Interviewer: The target is a barstar (barnase inhibitor) domain-containing protein from an unclassified Variovorax, and the binder is a nanobody. Barstar itself is known as the inhibitor of the ribonuclease barnase. What chemical problem does the site pose? Here are the starting sequences, each numbered sequentially along its own chain.
Target: MVWDAFSDSLWSGIHELSSEEVLIVWHGYPDLKAGDPECFKRVREILNEIAQTLSNPAYGAGKKVHLLVALVEPA
Starting binder: EVQLVESGGGLVQPGGSLRLSCVGSGRSFSKAFVGWYRQAPGQEPEFLARIGRASFTIYADSVKGRFTISRDLAKSTVYLQMDYLKPEDTAVYYCNALIPRTNSEAWGQGTQVTVSS

In silico complex, binder last:
Amino acid sequence: MVWDAFSDSLWSGIHELSSEEVLIVWHGYPDLKAGDPECFKRVREILNEIAQTLSNPAYGAGKKVHLLVALVEPA
Amino acid sequence: EVQLVESGGGLVQPGGSLRLSCVGSGRSFSKAFVGWYRQAPGQEPEFLARIGRASFTIYADSVKGRFTISRDLAKSTVYLQMDYLKPEDTAVYYCNALIPRTNSEAWGQGTQVTVSS
């Protein structure tokens, strides 16, 4: 339930943007990956699924969004 | 697999209301994006509304303000509340489930809604 609410909220927030191409830049991912690898894995799975479904117009009533996620190490 | 059963259709006067139900089977139904479509004779299916697994909804402009999609996860049911019905709402109404994890789709058999003065 909590993961489904997170997923739905992120999906709809991206879908409501005016752009058909969206980039998420994920700073600091190594801290989560090291400290809670199961959570990191779950977030990555959710992001991949969101990218897949945003690109399919059946989900978005005809609108498609191409989502890319960039994992960026801390500077 | 997900199977869907619609109910709640019928004959109603213009200005009236109906609530359609879509009951889903299987655990995958709780993870599906569920939508409603309608099709009048000789026309292509028209998208009406879709609800996510938790909270978000999308509506077609043609029904915004009159139709409300909602979901009861405990009952494995998605509803379409239809208010202020017009003769042009007459159609067979279908529910549809899109399951992202398996990249699959299921449709119900449809329920007839007739709005007649």

Designer: The site is mixed. Its helices carry acidic side chains, Asp4, Asp8 and Glu49, close to two aromatics, Trp11 and Tyr59, with small residues such as Ala58, Gly60 and Ala61 alongside. A binder has to answer negative charge and cover nonpolar surface at once. In the starting binder, Lys31 and Arg53 face the acids, while Phe33, Phe56, Ile58 and Leu98 lie against the nonpolar parts.

All of this is computed, not measured: the structures are models, and each change in binding is read from how favorably a structure prediction model rates that variant's interface. A replacement enters the parent sequence only when its predicted binding improves.

Interviewer: Start with F56Y+I58W, both in CDR2. Does this variant retain less predicted affinity for the target than the parent sequence?

Designer: In the parent, binder Phe56 packs against target Asp8, Trp11 and Ser12, and binder Ile58 against Trp11 and Gly60. Yes, it is predicted to retain less, so the parent stays. The model places neither new side chain with confidence, so there are no new contacts to read. Trp is much bulkier than Ile, and crowding is one possible reason, but the pair can't be separated.

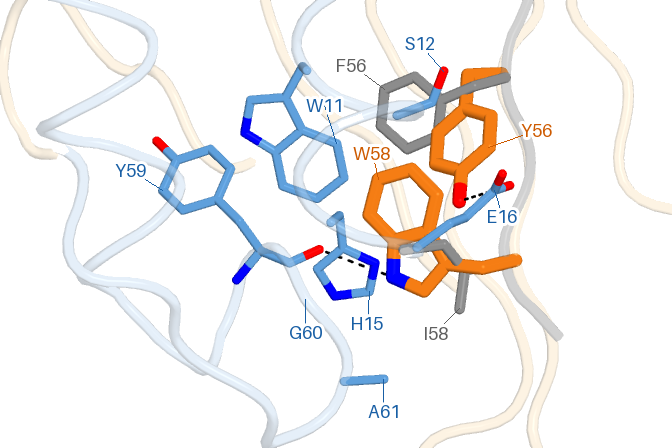
Binder replacements F56Y+I58W near target Trp11, Ser12, Tyr59 and Gly60, with old side chains gray, new ones orange and target residues blue. In every panel, a dashed line is a polar contact in that particular model; some don't hold up in repeat predictions, and the text doesn't count them.

Interviewer: Next, G52S+F56L, again in CDR2. Gain, loss or wash in predicted binding?

Designer: Gly52 only grazes target Asp8, and Phe56 has the contacts just described. The prediction is a wash, and the parent is unchanged. Ser52 now hydrogen-bonds to Asp8 and packs against it. Leu56 touches Asp8 and Ser9 but gives up Trp11 and Ser12. Binder Arg53 also loses its packing on Asp4, and Ile58 its contact with Gly60. The new polar contact may be offsetting the lost aromatic ring.

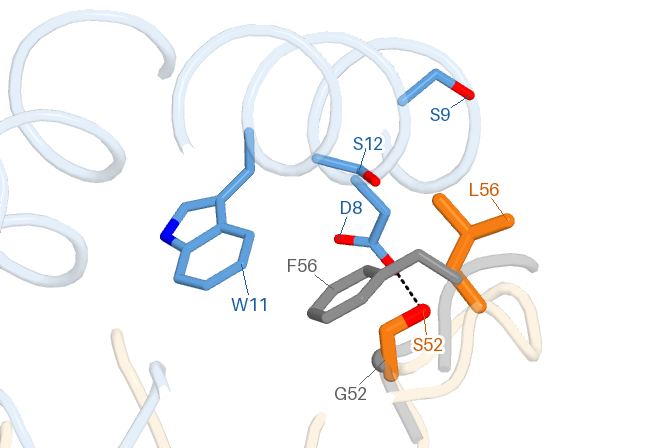
Binder replacements G52S+F56L beside target Asp8, Ser9, Trp11 and Ser12.

Interviewer: Over to CDR3, with L98K+P100N. Is this design a predicted improvement or a regression?

Designer: Leu98 packs on target Ala58 and Tyr59, and Pro100 on Glu49, Thr53 and Tyr59. It is a regression, and a large one by the model's estimate, so neither replacement is kept. Neither new residue gets a reliable position. Both swaps put polar side chains where nonpolar ones covered Tyr59, which probably suits that surface poorly, though the two effects are tangled.

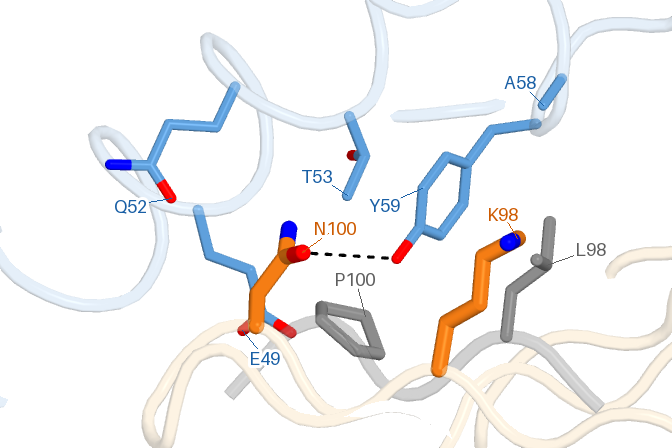
Binder replacements L98K+P100N near target Glu49, Thr53, Ala58 and Tyr59.

Interviewer: F33I+R50Y pairs a CDR1 position with a CDR2 position. Choose one label for its predicted effect: beneficial, detrimental or neutral.

Designer: Phe33 packs on target Trp11 and Tyr59. The Arg50 side chain hydrogen-bonds to the backbone of Ala58 and packs on Tyr59. Detrimental, strongly so in the prediction, and the parent holds. The model gives no trustworthy placement for Ile33 or Tyr50. Ile has no aromatic ring and Tyr has no positive charge, so either loss could contribute.

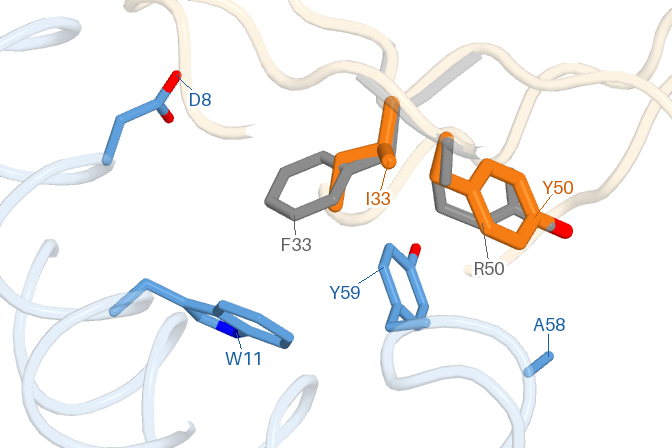
Binder replacements F33I+R50Y, laid onto the earlier design's pose, near target Trp11, Ala58 and Tyr59.

Interviewer: Now a single replacement, G52L. Does it retain less predicted affinity than the parent sequence?

Designer: Gly52 has little more than a glancing contact with target Asp8. No, this variant is predicted to hold more, and G52L joins the parent. Leu52 packs on Asp8 and Trp11. Nearby, Arg53 adds a salt bridge with Asp4 and packing on Asp8, and Phe56 picks up Ser9. In exchange, Arg50 no longer packs on Tyr59, Phe56 leaves Trp11, and Ile58 leaves Gly60. The likely benefit is a nonpolar side chain against Trp11 where glycine offered none.

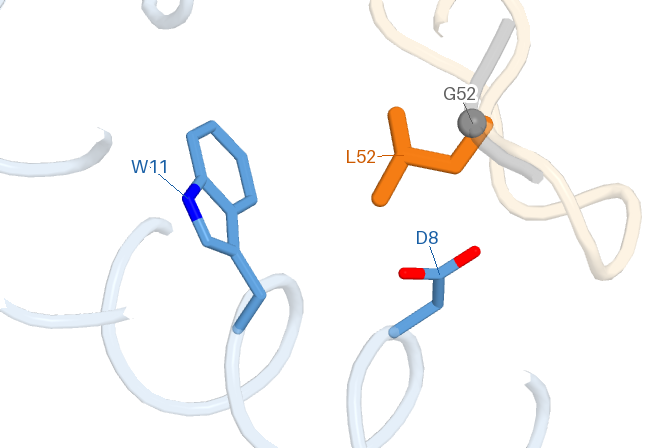
Binder replacement G52L beside target Asp8 and Trp11.

Interviewer: From that parent, R53L+L98D. Gain, loss or wash in predicted binding?

Designer: Arg53, in CDR2, is busy: salt bridges with target Asp4, Asp8 and Glu49, packing on both aspartates, a hydrogen bond to Ser7, and a backbone hydrogen bond to Asp8. Leu98 still packs on Ala58 and Tyr59. The model predicts a heavy loss, and the parent stands. Neither new side chain is placed dependably. Leu can't pair with the acids, and Asp adds negative charge facing an acidic site, so both swaps look unfavorable on charge.

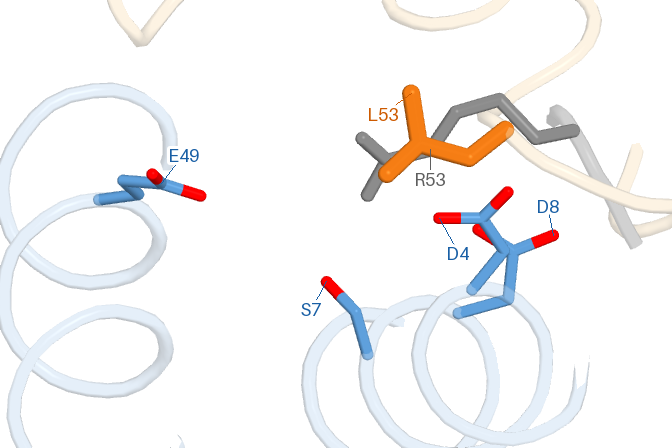
Binder replacement R53L, from the design R53L+L98D, near target Asp4, Ser7, Asp8 and Glu49.

Interviewer: R53L+L98W keeps the first of those and changes the second. Is it a predicted improvement or a regression?

Designer: The old contacts are the same: Arg53 on the acids and Ser7, Leu98 on Ala58 and Tyr59. It is a regression, again predicted to be large, and nothing carries forward. The modelled positions are again too uncertain to interpret. Trp98 is nonpolar, unlike Asp98, yet the design still falls far behind. Losing the charge at 53 is a plausible common cause, but Trp is also much larger than Leu.

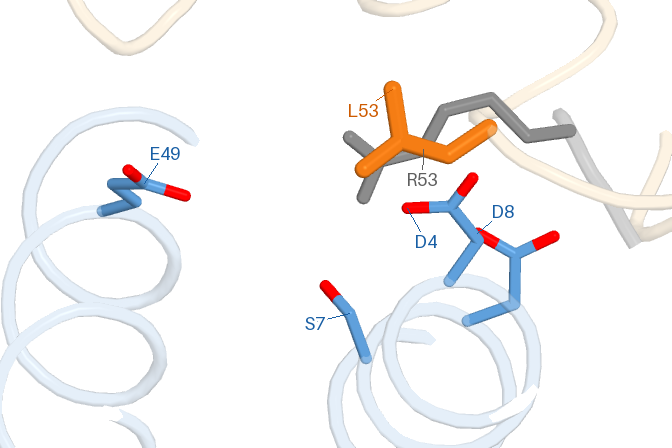
Binder replacement R53L, from the design R53L+L98W, near target Asp4, Ser7, Asp8 and Glu49.

Interviewer: L52V+P100F. Beneficial, detrimental or neutral for predicted binding?

Designer: Leu52 packs on target Asp8 and Trp11; Pro100, in this parent, on Glu49 and Tyr59. Detrimental, with a large predicted drop, so Leu52 and Pro100 remain. Neither replacement settles into a pose worth reading. Val is smaller than Leu and Phe is bulkier than Pro, so lost coverage or crowding could each play a part.

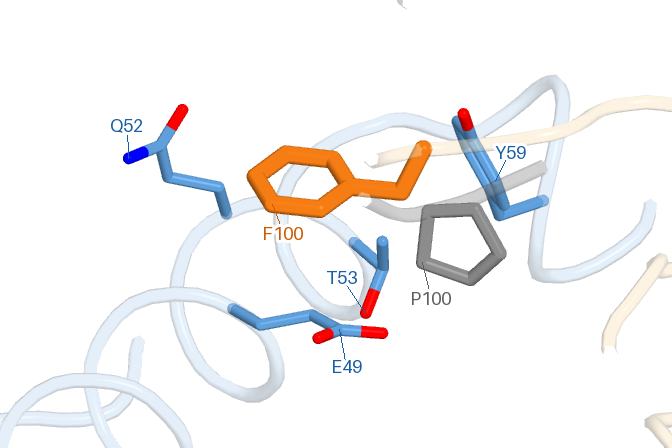
Binder replacement P100F, from the design L52V+P100F, near target Glu49, Gln52, Thr53 and Tyr59.

Interviewer: L52H+T102Y. Does this variant retain less predicted affinity than the parent sequence?

Designer: Leu52 packs on Asp8 and Trp11, while Thr102, in CDR3, has no steady contact with the target. No, it is predicted to hold more, and both replacements enter the parent. His52 packs on Trp11, and its side chain hydrogen-bonds to the backbone of Tyr59. Tyr102 still makes no steady contact.

Around them, Ala54 gains packing on Asp4, and Ser55 and Phe56 gain backbone hydrogen bonds to Asp8. Phe33 loses Trp11, and Arg53 loses its Asp4 salt bridge and Ser7 hydrogen bond. His offers both a ring and a polar group, which may suit this spot; the contacts show no role for Tyr102.

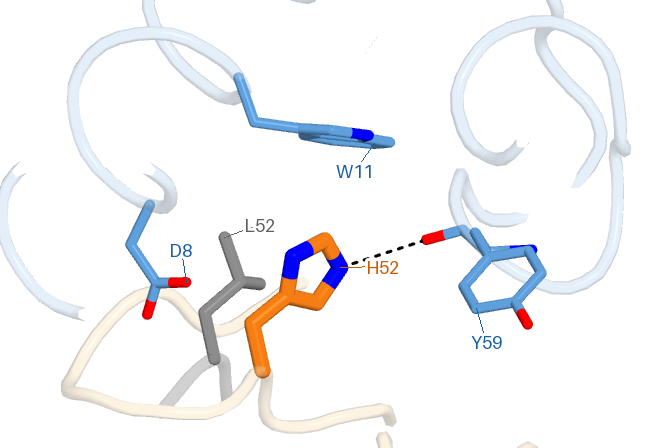
Binder replacement L52H, from the design L52H+T102Y, near target Asp8, Trp11 and Tyr59.

Interviewer: R53S+F56Y. Gain, loss or wash in predicted binding?

Designer: Arg53 now packs on Asp4 and keeps a salt bridge with Glu49. Phe56 packs on Asp8, Trp11 and Ser12 and makes a backbone hydrogen bond to Asp8. The prediction is a severe loss; the parent is untouched. Ser53 merely brushes Asp8. Tyr56 keeps all the Phe56 contacts and adds a hydrogen bond to Glu16, while Ala54 loses Ala5. The missing positive charge at 53 is the likelier culprit, though the pair doesn't prove it.

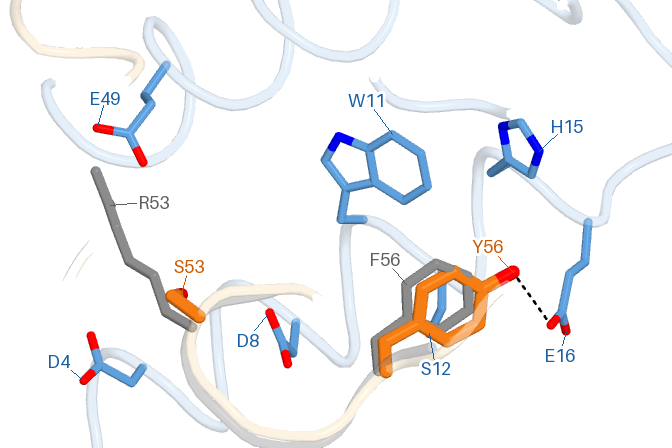
Binder replacements R53S+F56Y near target Asp4, Asp8, Trp11, Ser12, Glu16 and Glu49.

Interviewer: H52L puts leucine back at 52 and leaves Tyr102 in place. Is it a predicted improvement or a regression?

Designer: His52 packs on Trp11 and hydrogen-bonds to the backbone of Tyr59. It is a regression by prediction, a clear one, so His52 stays. Leu52 packs on Asp8 and Trp11. Phe33 and Ile58 gain Trp11, and Arg53 gains a backbone hydrogen bond to Asp8. Phe56 loses its own such bond, and Ile58 loses Gly60 and Ala61. Leu can't supply the polar contact His makes, which probably matters. With only this position changed, the preference for His over Leu is isolated.

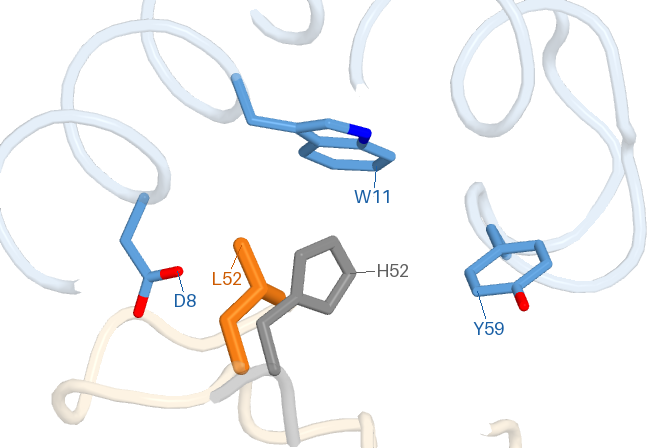
Binder replacement H52L beside target Asp8, Trp11 and Tyr59.

Interviewer: K31R+P100A, one in CDR1 and one in CDR3. Beneficial, detrimental or neutral for predicted binding?

Designer: Lys31 forms a salt bridge with target Asp4. Pro100 packs on Glu49, Thr53 and Tyr59 and makes a backbone hydrogen bond to Gln52. Beneficial, according to the model, and both replacements join the parent. Arg31 keeps the salt bridge but sits near the like-charged target Arg42. Ala100 keeps Glu49 and the Gln52 bond while losing Thr53 and Tyr59. These contacts don't explain the gain, and the pair leaves its source open.

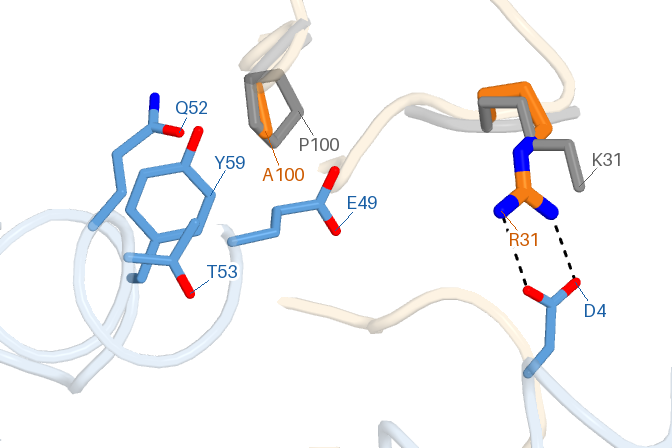
Binder replacements K31R+P100A near target Asp4, Glu49, Gln52, Thr53 and Tyr59.

Interviewer: L98Y, on its own. Does it retain less predicted affinity than the parent sequence?

Designer: Leu98 packs on target Ala58 and Tyr59. Yes, it is predicted to retain far less, and Leu98 remains. Tyr98 has no dependable modelled position. Tyr is larger than Leu and carries a polar hydroxyl, either of which may fit badly here. Unlike the earlier changes at 98, this one stands alone, so the predicted loss belongs to it.

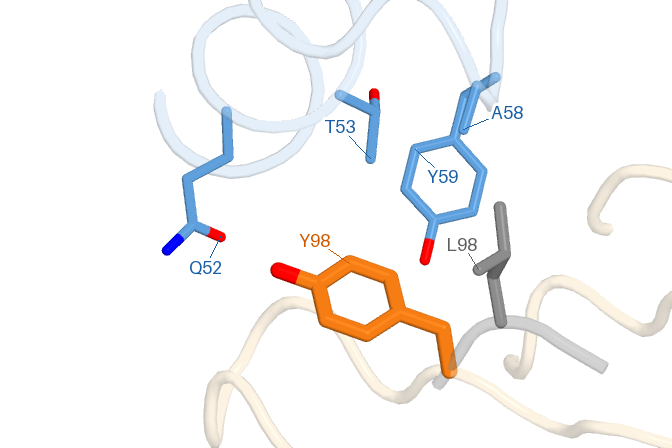
Binder replacement L98Y near target Gln52, Thr53, Ala58 and Tyr59.

Interviewer: F56T+A100P. Gain, loss or wash in predicted binding?

Designer: Phe56 has its packing on Asp8, Trp11 and Ser12 plus the backbone bond to Asp8. Ala100 packs on Glu49 and holds the backbone bond to Gln52. A loss is predicted, and the parent stays. Thr56 keeps the backbone bond, adds a side-chain hydrogen bond to the backbone of Asp8 and one to Ser12, and still packs on Asp8 and Trp11. Pro100 regains Thr53 and Tyr59, and Ile58 gains Trp11. Despite the added contacts, Thr has no ring and less nonpolar surface, a possible cost; Pro100 may also contribute.

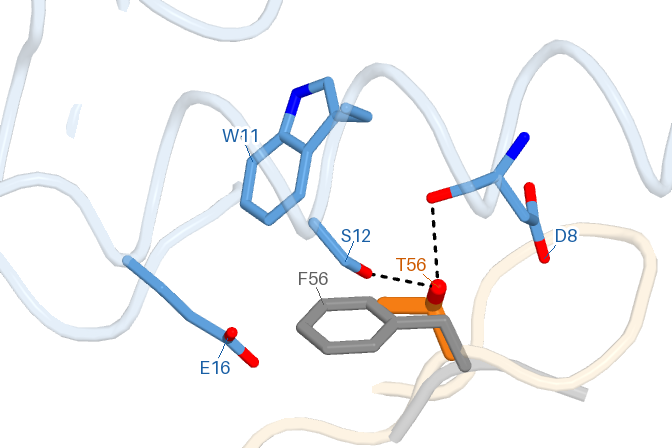
Binder replacement F56T, from the design F56T+A100P, near target Asp8, Trp11, Ser12 and Glu16.

Interviewer: A54V+A100P, with the first in CDR2. Is it a predicted improvement or a regression?

Designer: Ala54 packs on target Asp4, Ala5 and Asp8 and makes a backbone hydrogen bond to Asp8; Ala100 is as before. It is a regression in the prediction, so both alanines stay. Val54 keeps those contacts and adds Met1, and Pro100 again reaches Thr53 and Tyr59. But His52 loses its bond to the Tyr59 backbone, and Phe56 its backbone bond to Asp8. The bulkier Val may disturb its neighbors, though Pro100 could share the blame.

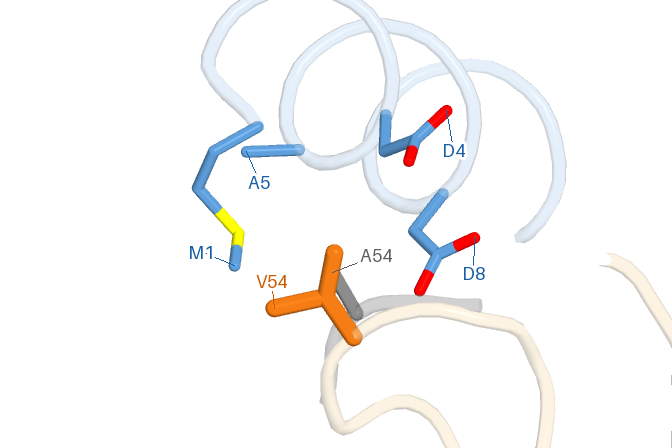
Binder replacement A54V, from the design A54V+A100P, near target Met1, Asp4, Ala5 and Asp8.

Interviewer: A54Y+F56M. Beneficial, detrimental or neutral for predicted binding?

Designer: Ala54 touches Asp4, Ala5 and Asp8, and Phe56 touches Asp8, Trp11 and Ser12, each with a backbone bond to Asp8. Detrimental, the model predicts, and neither is adopted. Tyr54 and Met56 keep every one of those contacts, yet His52 again loses its bond to the Tyr59 backbone. Extra bulk at 54 and the missing ring at 56 are both candidates.

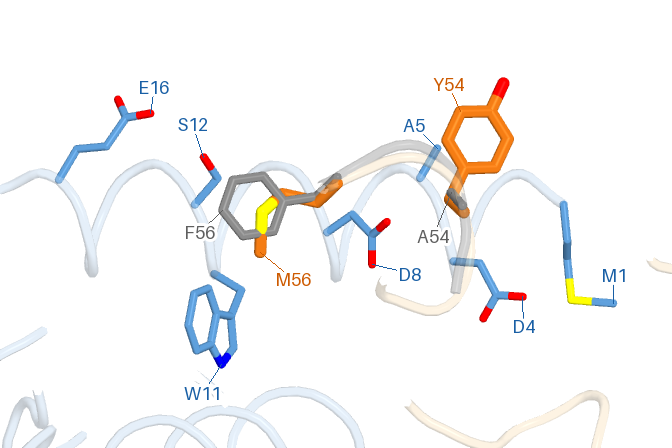
Binder replacements A54Y+F56M near target Asp4, Ala5, Asp8, Trp11 and Ser12.

Interviewer: F33A, alone in CDR1. Does it retain less predicted affinity than the parent sequence?

Designer: Phe33 packs on target Tyr59. Yes, far less is predicted, and Phe33 stays. Ala33 still touches Tyr59. His52 also gains packing there, Arg53 regains a salt bridge with Asp4, and Ala100 gains a backbone hydrogen bond to Tyr59; only Ala54's contact with Ala5 goes. The contact list alone doesn't account for so large a drop. Losing the ring and most of its nonpolar surface is the probable reason.

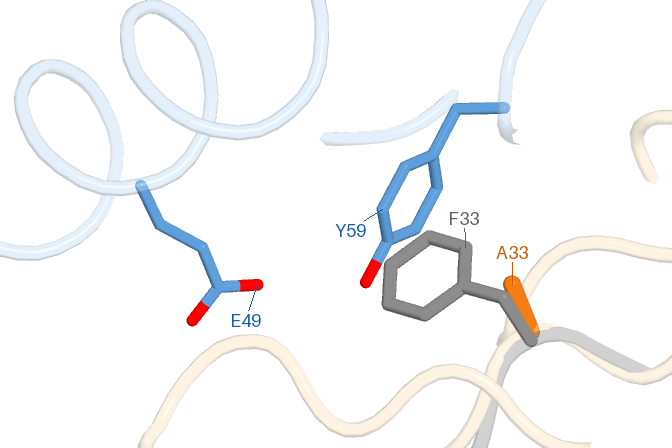
Binder replacement F33A near target Glu49 and Tyr59.

Interviewer: R53K+N103S. Gain, loss or wash in predicted binding?

Designer: Arg53 packs on Asp4, bridges to Glu49 and makes a backbone hydrogen bond to Asp8. Asn103, in CDR3, just skims target Gln52. It is a predicted loss, and the parent stands. Lys53 packs on Asp4 and has salt bridges with Asp4 and Glu49, but the backbone bond to Asp8 is gone. Ser103 hydrogen-bonds to Gln52. Positive charge at 53 is evidently not enough to preserve the predicted binding of this pair, and the contacts don't settle why.

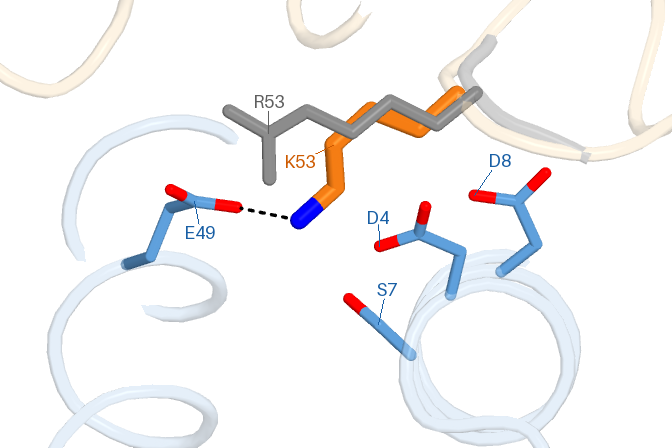
Binder replacement R53K, from the design R53K+N103S, near target Asp4, Ser7, Asp8 and Glu49.

Interviewer: Which sequence comes out best overall?

Designer: The parent that took in K31R+P100A. It differs from the start by K31R, G52H, P100A and T102Y, and is predicted to bind far better than the starting binder.
Best binder: EVQLVESGGGLVQPGGSLRLSCVGSGRSFSRAFVGWYRQAPGQEPEFLARIHRASFTIYADSVKGRFTISRDLAKSTVYLQMDYLKPEDTAVYYCNALIARYNSEAWGQGTQVTVSS

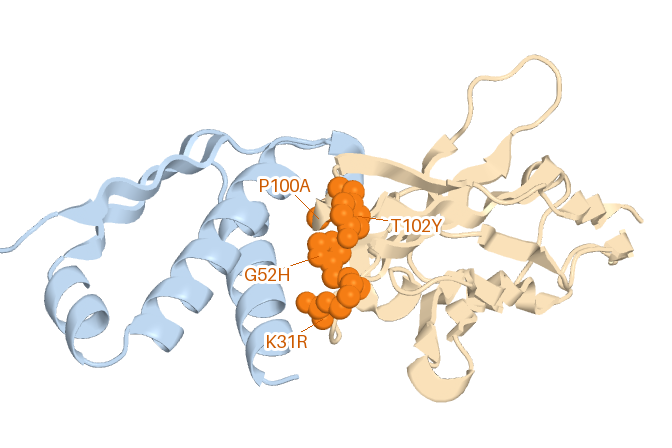
The whole complex, target pale blue and binder pale orange, with side chains that differ from the starting binder as orange spheres.

Interviewer: So what does this target want from a binder?

Designer: The predictions favor a positive charge facing the acids and well-fitted nonpolar side chains around Trp11 and Tyr59. At 53, keep Arg: Leu, Ser and Lys all come with predicted losses, though always alongside another change. At 31, a positive side chain reaches Asp4; Arg arrives with a gain that can't be credited to it alone.

At 33, keep Phe, since Ala alone is predicted to be very costly. At 98, keep Leu: Tyr alone is heavily penalized, and Lys, Asp and Trp fare badly in pairs. At 52, His is favored over Leu, and Leu over Gly, both in single replacements.

The evidence is softer elsewhere. Phe56 is the safest choice, as no replacement there comes with a predicted gain, but none is tested alone. Position 54 seems to prefer small Ala, and 100 may too, again only from pairs. Avoid removing the charge at 53, trimming the ring at 33, or swapping Leu98 for something polar or bulky. And don't simply count contacts: several designs gain some and are still predicted to bind less well.